User: The target is a PAC domain-containing protein from Sphingomonadaceae, and the binder is an 82-residue minibinder.

Target sequence: MTNTLIYAPGIITSSPVERVGDDVPPATALPGLPARWWCDLSDDSLRWEHGVFDLFGIARGQRLDRRAIVEMYAAPSRDLLDHLRSTAIATRGSFTFEAEIVRPDGAMRWMRVVADTVATNGRTTHLYGTKCDITHEMSAAVTVTATTA

Starting binder sequence: MSELEREARELIRGMSASGLEVLQRLLRRLRRSVGDGARRERKFRQILQAIARNDPEPNASPRRSEDELADFLADFFRRRRR

The predicted pose of the binder on its target:
């Protein structure tokens, strides 16, 4: 059977993002490296690489509750996520979009979310992908226009 | 007509019904937000492109009249009549 490896959490833990110190100084802060995430649709459980905890500003290894995490999305980003996620689940598709989140300490971040699906017997069972801090991209574009008063 | 408005009309014309419903809801939320016009336009384009980029059925029955498109975009391009 070619589909026995439907869920591969070991791939996530065995292929973590290389966290070597890149000495290239970014314009504002170290750019967020893409970090992996998974969601099991049977119970909405989440599994994150450490970089996703850092992006959301919560303690690494903290217990994850998908509903609580989604509350950290700004409302327009939450609505967009709900649409894209539901569509991908229904169609066994994928999506990429930029979302705004607010950390527990009130700091706002932009992230690029990449998501794909895993299906068994024609039914989507998991979502997985990456999240990457892109706040520097959004701030740099605004700064270049110099429209702050 | 701005470049953003032209882009929006092209993308909306080909959107699925579900994508358009979400776009409309998000545009109403953006209309209520406080901010300068440039920031609103950047958020609008970001949302528009995200929905269009991820639409599973583009070009599915694009029977949208120019009046429907104008109604959709009025709040962002100051074209809507009261």
């Amino acid at each position: 059977m070619t589909n026995t490896l439907i869920y591969a959490p070991g791939i996530i833990t065995s292929s973590p993002v290389e966290r070597v110190g890149d000495d290239v100084p970014p314009a504002t802060a170290l750019p967020g490296l893409p970090a992996r995430w998974w969601c099991d649709l049977s119970d909405d459980s989440l599994r994150w690489e450490h970089g996703v905890f850092d992006l959301f500003g919560i303690a690494r290894g903290q217990r994850l509750d998908r509903r609580a995490i989604v509350e950290m999305y700004a409302a327009p980003s939450r609505d967009l996520l709900d649409h894209l996620r539901s569509t991908a689940i229904a169609t066994r598709g994928s999506f990429t979009f930029e979302a705004e989140i607010v950390r527990p300490d009130g700091a706002m971040r932009w992230m690029r979310v990449v998501a794909d699906t895993v299906a068994t017997n024609g039914r989507t069972t998991h979502l997985y992908g990456t999240k990457c801090d892109i706040t520097h991209e959004m701030s740099a574009a605004v700064t270049v226009t110099a429209t702050t008063a | 007509m701005s470049e953003l408005e032209r882009e929006a009309r092209e993308l909306i014309r080909g959107m699925s019904a579900s994508g358009l419903e979400v776009l409309q809801r998000l545009l109403r939320r953006l209309r209520r937000s406080v901010g300068d016009g440039a920031r609103r336009e950047r958020k609008f384009r970001q949302i528009l492109q995200a929905i269009a980029r991820n639409d599973p059925e583009p070009n599915a029955s694009p029977r949208r009249s120019e009046d429907e498109l104008a109604d959709f975009l009025a709040d962002f391009f100051r074209r809507r009549r009261r």

All structures and binding effects here are computed, not measured, so experiments might disagree. The starting design is the first incumbent. Categorise proline 56 to leucine by predicted effect: affinity-enhancing, affinity-reducing, or affinity-neutral.

Expert: Affinity-reducing, by prediction, so the incumbent stays. Binder Pro56 sits in the loop after helix 3, against the target's Thr87. With Leu56 the model no longer settles on a reliable docked arrangement. Leucine is greasy enough for the spot, so the likelier loss is proline's rigidity, which may hold the loop in shape.

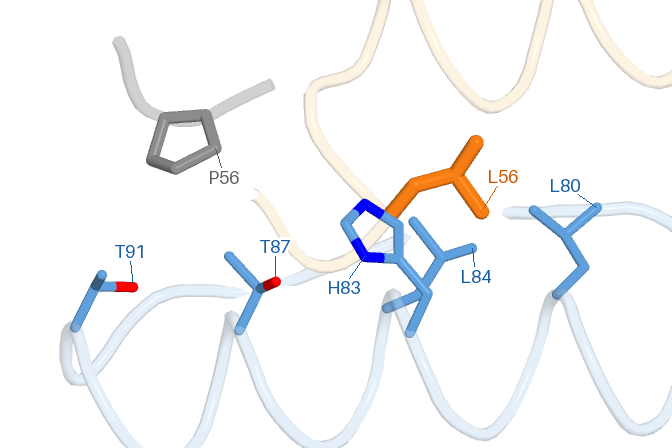
Proline 56 to leucine, with the old side chain gray, the new one orange and target residues including Leu84, Thr87 and Thr91 blue. Here and below, any dashes link polar atoms that lie close in one sampled model; a bond that most other predictions lack is treated as absent in the text.

User: Next, four replacements together: arginine 25 to lysine, arginine 42 to asparagine, arginine 53 to phenylalanine and proline 56 to glycine. Where does this mutant stand relative to the incumbent in predicted binding?

Expert: Far behind it, according to the model, and the incumbent stays. Arg53, on helix 3, had a salt bridge with the target's Glu98 and a side-chain hydrogen bond to the backbone of Thr96. Pro56 touched Thr87, Arg42 only grazed Val142, and Arg25 had no lasting contact. The mutant has no dependable pose. Phenylalanine cannot replace arginine's charge, which may contribute, but the four changes can't be separated.

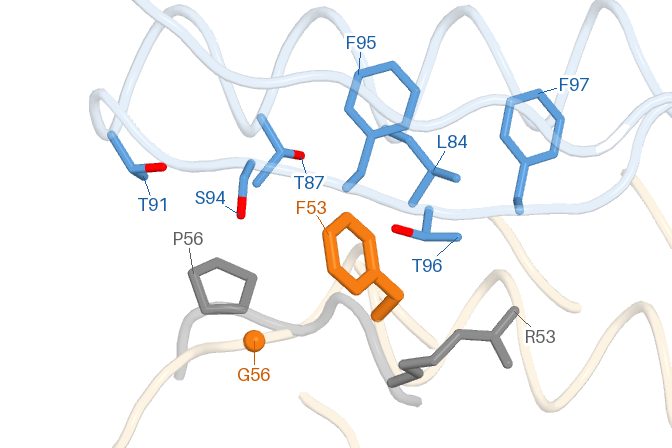
Arginine 53 to phenylalanine and proline 56 to glycine, laid onto the earlier pose near the target's Thr87, Phe95, Thr96 and Phe97.

User: True or false: with glutamine 49 to tyrosine and serine 61 to glycine, the binder is no longer predicted to bind as well as the incumbent.

Expert: False; it is predicted to bind better, and it becomes the incumbent. Residue 49 is on helix 3 and residue 61 in the loop beyond it. Neither has a steady target contact before or after, so the interface doesn't explain the gain. An effect on the binder's own fold is possible, and the credit is shared.

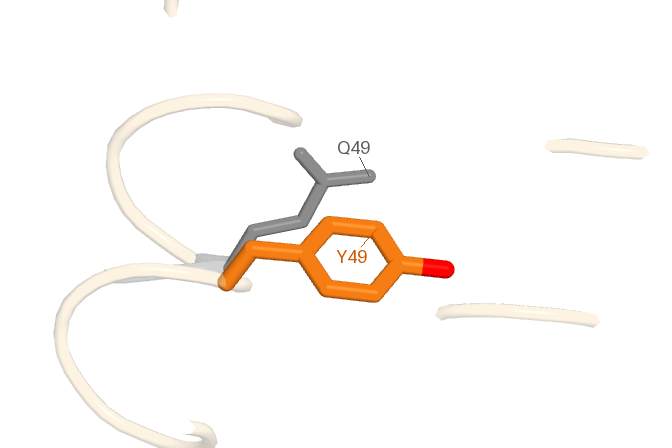
Glutamine 49 to tyrosine on helix 3, with no target residue close enough to be drawn.

User: Now glycine 19 to arginine, arginine 25 to tryptophan, leucine 26 to tyrosine and aspartate 36 to asparagine. Is that a mutant I'd regret ordering, going by predicted binding?

Expert: Probably; predicted binding gets much worse, and the incumbent stays. On helix 2, Leu26 rests against the target's Pro76, Asp79 and Leu80, while Gly19 and Arg25 make only slight contact with His83 and Asp79. Asp36, in a loop, touches nothing steadily. The mutant yields no trustworthy pose. Three much larger side chains on one helix may simply crowd this surface, though no single one can be blamed.

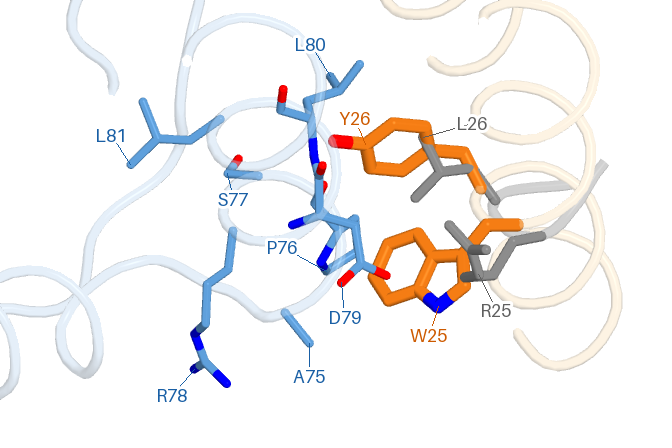
Leucine 26 to tyrosine and arginine 25 to tryptophan, laid onto the earlier pose beside the target's Pro76, Asp79 and Leu80.

User: Categorise aspartate 36 to arginine with isoleucine 51 to valine: predicted to be affinity-enhancing, affinity-reducing, or affinity-neutral?

Expert: Affinity-reducing, the model predicts, so the incumbent holds. Ile51, on helix 3, presses on the target's Leu80; the shorter Val51 only grazes it. The whole pose shifts: Gln46 gains contacts with Ser77 and Leu80, but Leu26 loses Pro76, and Pro56 loses Thr87 and Thr91. Valine's smaller size may leave Leu80 poorly covered. Residue 36 has no steady contact either way, though its part isn't tested separately.

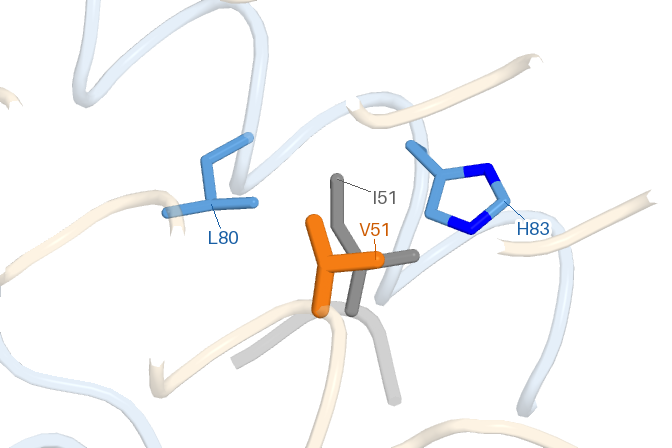
Isoleucine 51 to valine, near the target's Leu80 and His83.

User: And isoleucine 51 to tyrosine with asparagine 54 to isoleucine? Where does that mutant stand against the incumbent in predicted binding?

Expert: Far behind, on the model's ranking, and the incumbent stays. Ile51 covers Leu80, and Asn54, one turn along helix 3, lies against Leu84 and Phe95 while its side chain hydrogen-bonds to the backbone of Thr96. The new pair gives no reliable pose. Isoleucine at 54 cannot make that hydrogen bond, a plausible part of the loss, but the oversized tyrosine may matter as much.

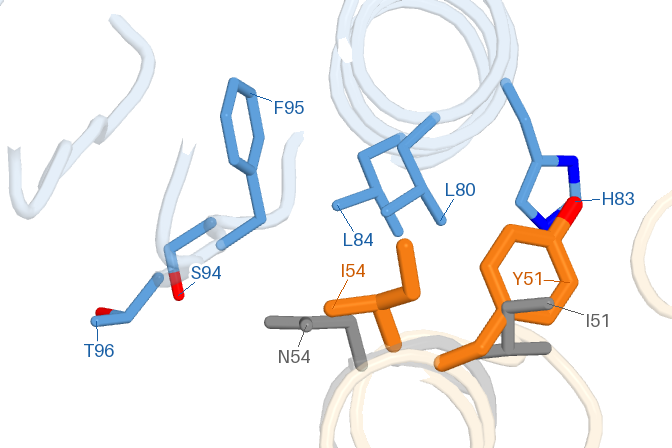
Asparagine 54 to isoleucine and isoleucine 51 to tyrosine, laid onto the earlier pose near the target's Leu80, Leu84, Phe95 and Thr96.

User: True or false: with isoleucine 47 to tyrosine, alanine 50 to methionine, asparagine 54 to tryptophan and proline 56 to leucine, predicted binding falls below the incumbent's.

Expert: True; it is predicted to bind far less well, and the incumbent stays. Ala50 sits on Leu80, Ile47 barely reaches it, Asn54 has the contacts just described, and Pro56 touches Thr87 and Thr91. No credible pose survives. Three of the replacements add considerable bulk to one face of helix 3, which may push the partners apart. Pro56 to leucine was already unfavorable alone in the starting design, so the blame is shared.

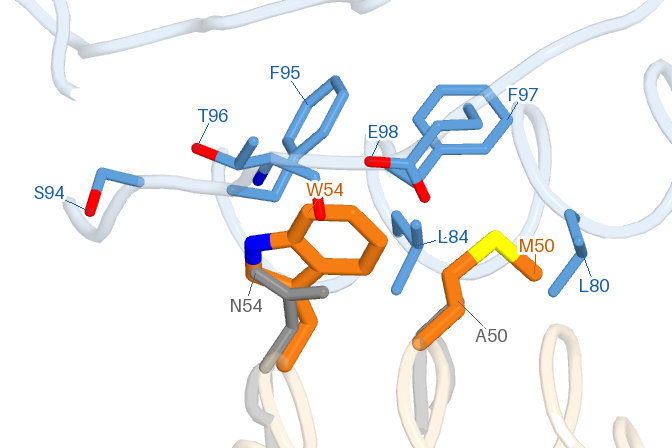
Asparagine 54 to tryptophan and alanine 50 to methionine, laid onto the earlier pose near the target's Leu80, Leu84, Phe95 and Thr96.

User: Is leucine 26 to asparagine with lysine 43 to phenylalanine something I'd regret ordering, on predicted binding?

Expert: Not by this prediction: binding improves, and the mutant becomes the incumbent. Lys43, on helix 3, had no steady contact; Phe43 lies against the target's Ala74, Pro76, Glu100 and Trp110. Nearby, Arg39 gains a salt bridge with Glu100. Against that, Asn26 only grazes the residues Leu26 had covered, and Pro56 loses its threonines. An aromatic ring beside Trp110 and Pro76 is a sensible source of the gain, but this pair alone doesn't prove it.

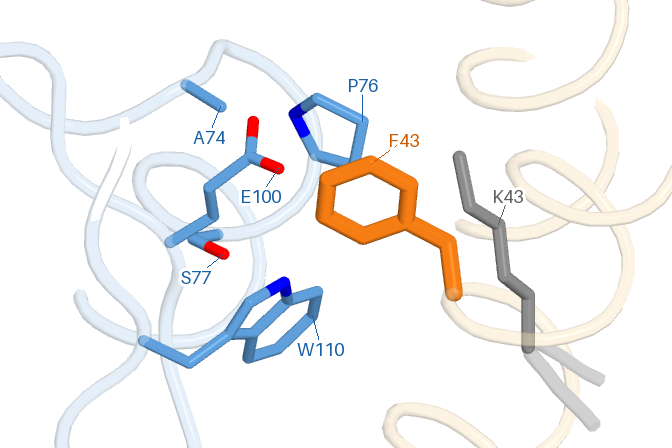
Lysine 43 to phenylalanine, near the target's Ala74, Pro76, Glu100 and Trp110.

User: Then asparagine 26 back to leucine, keeping Phe43. Categorise its predicted effect: affinity-enhancing, affinity-reducing, or affinity-neutral.

Expert: Affinity-enhancing, again by prediction, and it is the new incumbent. Leu26 sits firmly on Asp79 and Leu80, where Asn26 made only weak contact. A greasy side chain probably suits Leu80 better than a polar one. This single replacement also clarifies the previous mutant: with leucine restored, Phe43 is the only difference from the incumbent before that pair, so the net predicted gain belongs to Phe43.

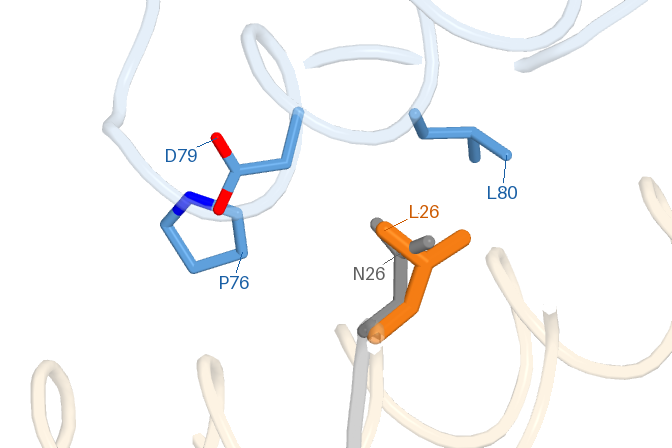
Asparagine 26 to leucine, near the target's Pro76, Asp79 and Leu80.

User: Where does arginine 42 to phenylalanine with phenylalanine 43 to tyrosine stand relative to the incumbent in predicted binding?

Expert: Behind it, the model suggests, so the incumbent stays. Arg42 touches the target's Met138; Phe42 spreads over Trp110, Met138, Ala141 and Val142. Tyr43 keeps Pro76 and Trp110 and adds a hydrogen bond to Glu100, but loses Ala74. Arg53 also loses its hydrogen bond to the backbone of Thr96. On paper the contacts look richer, so they don't really explain the drop.

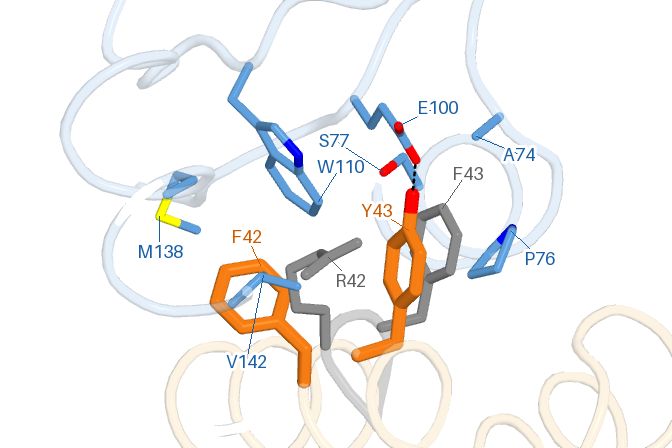
Phenylalanine 43 to tyrosine and arginine 42 to phenylalanine, near the target's Pro76, Glu100, Trp110 and Met138.

User: True or false: with serine 18 to alanine and alanine 50 to serine, the binder is no longer predicted to bind as well as the incumbent.

Expert: False; it is predicted to bind about as well, and the incumbent is kept. Residue 18, on helix 2, has no steady contact before or after. Ser50 rests on Leu80 just as Ala50 did. Serine is only slightly larger than alanine, which probably explains why the site tolerates it.

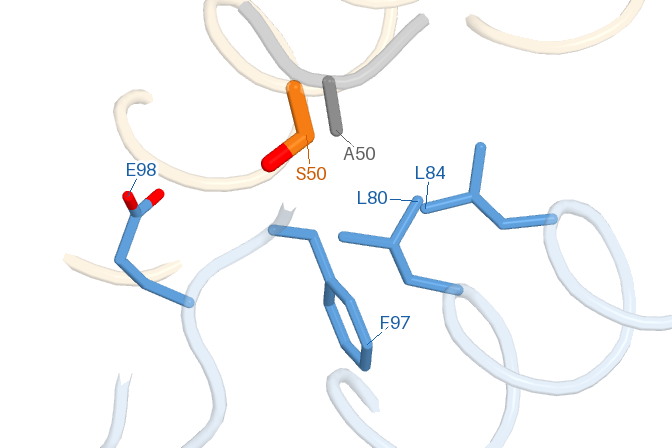
Alanine 50 to serine, near the target's Leu80, Leu84 and Phe97.

User: Would I regret ordering arginine 42 to valine with arginine 53 to aspartate, judging by predicted binding?

Expert: Not really; predicted binding is about unchanged, and the incumbent stays. Val42 trades Met138 for Trp110. Asp53 has no steady contact, so both the salt bridge with Glu98 and the hydrogen bond to Thr96 are gone. Losing them at no clear cost is surprising. Val42 may compensate, or Arg53 may matter less than its contacts imply; the pair can't say which.

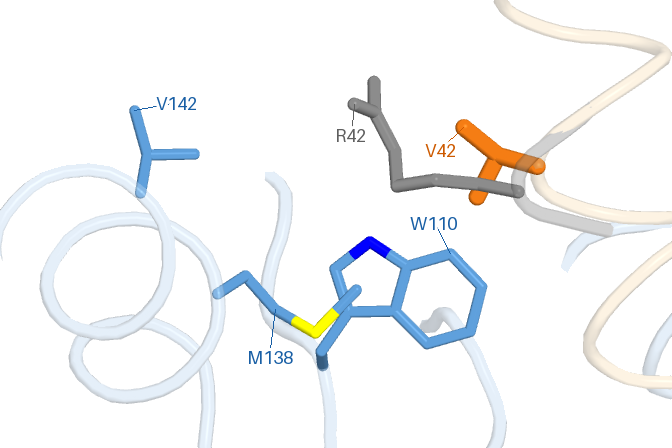
Arginine 42 to valine, near the target's Trp110, Met138 and Val142.

User: Categorise glutamate 3 to aspartate, leucine 4 to arginine, glutamate 7 to lysine and alanine 50 to glutamine, together: predicted affinity-enhancing, affinity-reducing, or affinity-neutral?

Expert: Affinity-reducing, as modelled, and the incumbent stays. The three helix 1 positions touch nothing on the target before or after. Gln50 reaches further than Ala50, adding Leu84, Phe97 and a side-chain hydrogen bond to the backbone of Thr96, while Arg53 loses its own bond there. Glutamine may merely displace arginine, but helix 1 could also be responsible.

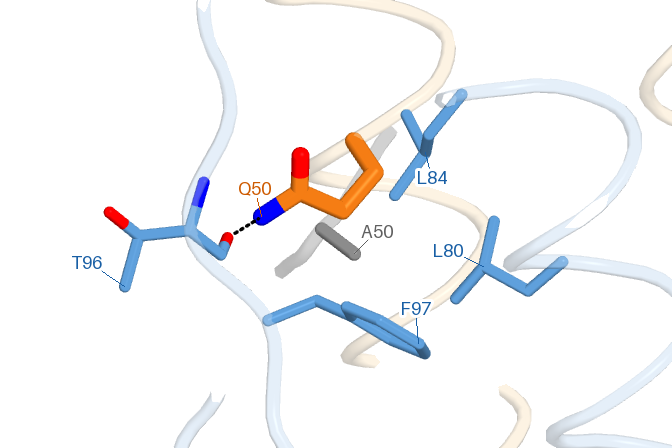
Alanine 50 to glutamine, near the target's Leu80, Leu84, Thr96 and Phe97.

User: Where does the mutant with valine 22 to alanine, alanine 50 to serine, asparagine 59 to glycine and arginine 64 to proline stand against the incumbent in predicted binding?

Expert: Ahead of it, by prediction, and it takes over as incumbent. Ala22, on helix 2, still meets His83, and Ser50 still meets Leu80. Residues 59 and 64, in the loop after helix 3, touch nothing steadily, yet Pro56 in that loop regains Thr87. The loop changes may help place Pro56, but that is a guess. Ser50 made no clear difference when paired with Ala18, so it is a less likely source.

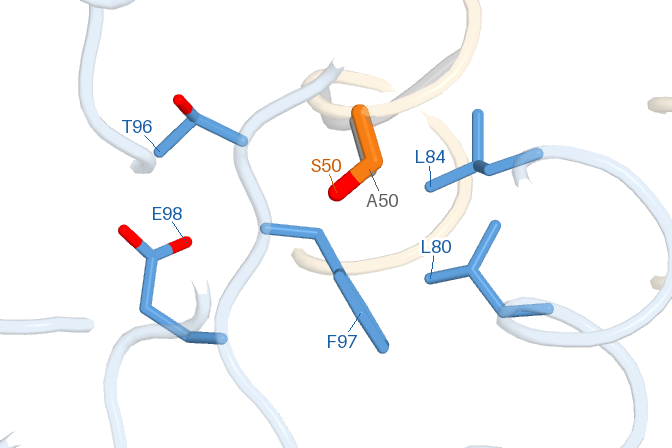
Alanine 50 to serine, with the old binder laid onto the new pose, near the target's Leu80, Leu84 and Phe97.

User: True or false: arginine 53 to tyrosine with asparagine 54 to glutamate leaves the binder predicted to bind less well than the incumbent.

Expert: True; it is predicted to bind less well, so the incumbent stays. Tyr53 has no steady contact, and the salt bridge with Glu98 disappears. Glu54 keeps everything listed for Asn54: Leu84, Phe95 and the hydrogen bond to the backbone of Thr96. The missing salt bridge is the visible loss, but Asp53 lost it too without a clear penalty, so the contacts leave the cause open.

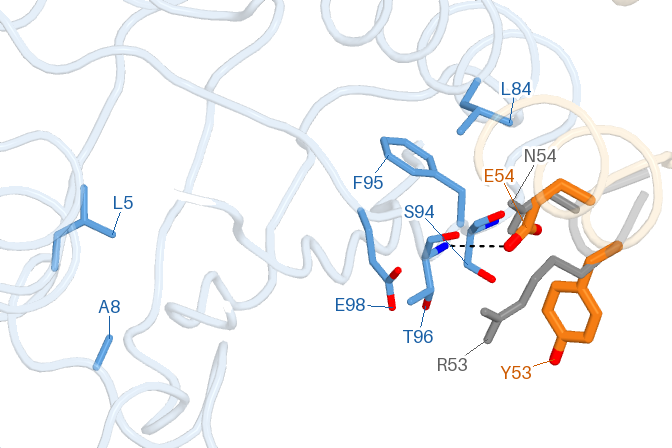
Asparagine 54 to glutamate and arginine 53 to tyrosine, near the target's Leu84, Phe95, Thr96 and Glu98.

User: Is arginine 39 to glutamine with arginine 53 to methionine one I'd regret, on predicted binding?

Expert: Probably; predicted binding gets worse, and the incumbent stays. Arg39's salt bridge with Glu100 shrinks to a slight touch from Gln39, and Met53 loses the one with Glu98. Both new side chains are uncharged, so neither can pair with an acidic residue. Since Asp53 was tolerated, Arg39 may be the costlier loss, though nothing isolates it.

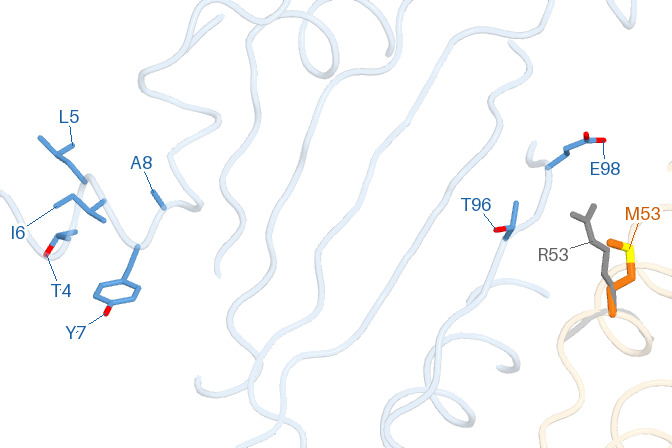
Arginine 53 to methionine, near the target's Thr96 and Glu98.

User: Categorise alanine 22 to phenylalanine with isoleucine 51 to methionine: predicted affinity-enhancing, affinity-reducing, or affinity-neutral?

Expert: Affinity-reducing, on the prediction, so the incumbent stays. Phe22 still meets His83, and Met51 presses on Leu80 and His83, which Ile51 only grazes. Contact is kept or increased, yet the ranking falls. The extra bulk around His83 may fit poorly, but the contacts don't show it.

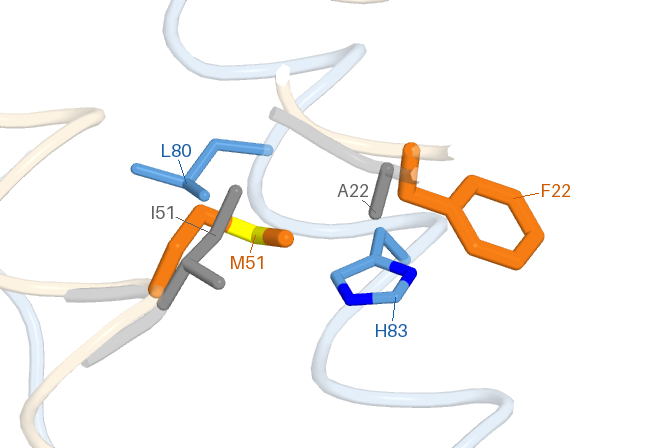
Isoleucine 51 to methionine and alanine 22 to phenylalanine, near the target's Leu80 and His83.

User: Which design is best overall, then?

Expert: The incumbent that gained Ala22, Ser50, Gly59 and Pro64. It also carries Phe43, Tyr49 and Gly61, and is predicted to bind far better than the starting design.

Final binder sequence: MSELEREARELIRGMSASGLEALQRLLRRLRRSVGDGARRERFFRQILYSIARNDPEPGAGPRPSEDELADFLADFFRRRRR

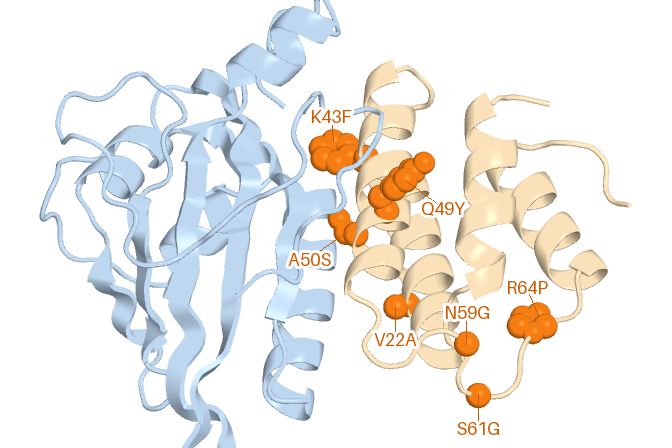
The whole final complex, target pale blue and binder pale orange, with side chains that differ from the start as orange spheres.

User: So what does this target want from a binder?

Expert: The predictions favor two helices with distinct jobs. On helix 2, position 26 wants a greasy leucine against Asp79 and Leu80; asparagine there is predicted to be weaker. Position 22, facing His83, accepts a small alanine, while phenylalanine appeared only in a weaker pair.

On helix 3, position 43 has the clearest case: an aromatic phenylalanine against Ala74, Pro76, Glu100 and Trp110. Position 50 suits something small, alanine or serine, over Leu80; methionine and glutamine came only in losing groups. Isoleucine is the safest choice at 51, since valine, tyrosine and methionine all came in weaker mutants. Asparagine is likewise safest at 54, beside Leu84, Phe95 and the backbone of Thr96.

The target's acidic residues invite positive charge: Arg29 pairs with Asp79, Arg39 with Glu100 and Arg53 with Glu98. Keeping Arg39 looks prudent; the need for Arg53 is less certain, because aspartate was tolerated alongside Val42. In the loop, proline 56 is worth keeping against Thr87, as leucine alone was predicted to be worse.

What to avoid is piling bulk onto the helix faces, or counting contacts as proof: several mutants gained contacts and still ranked lower. Some helpful changes, such as Tyr49 with Gly61, never touch the target at all.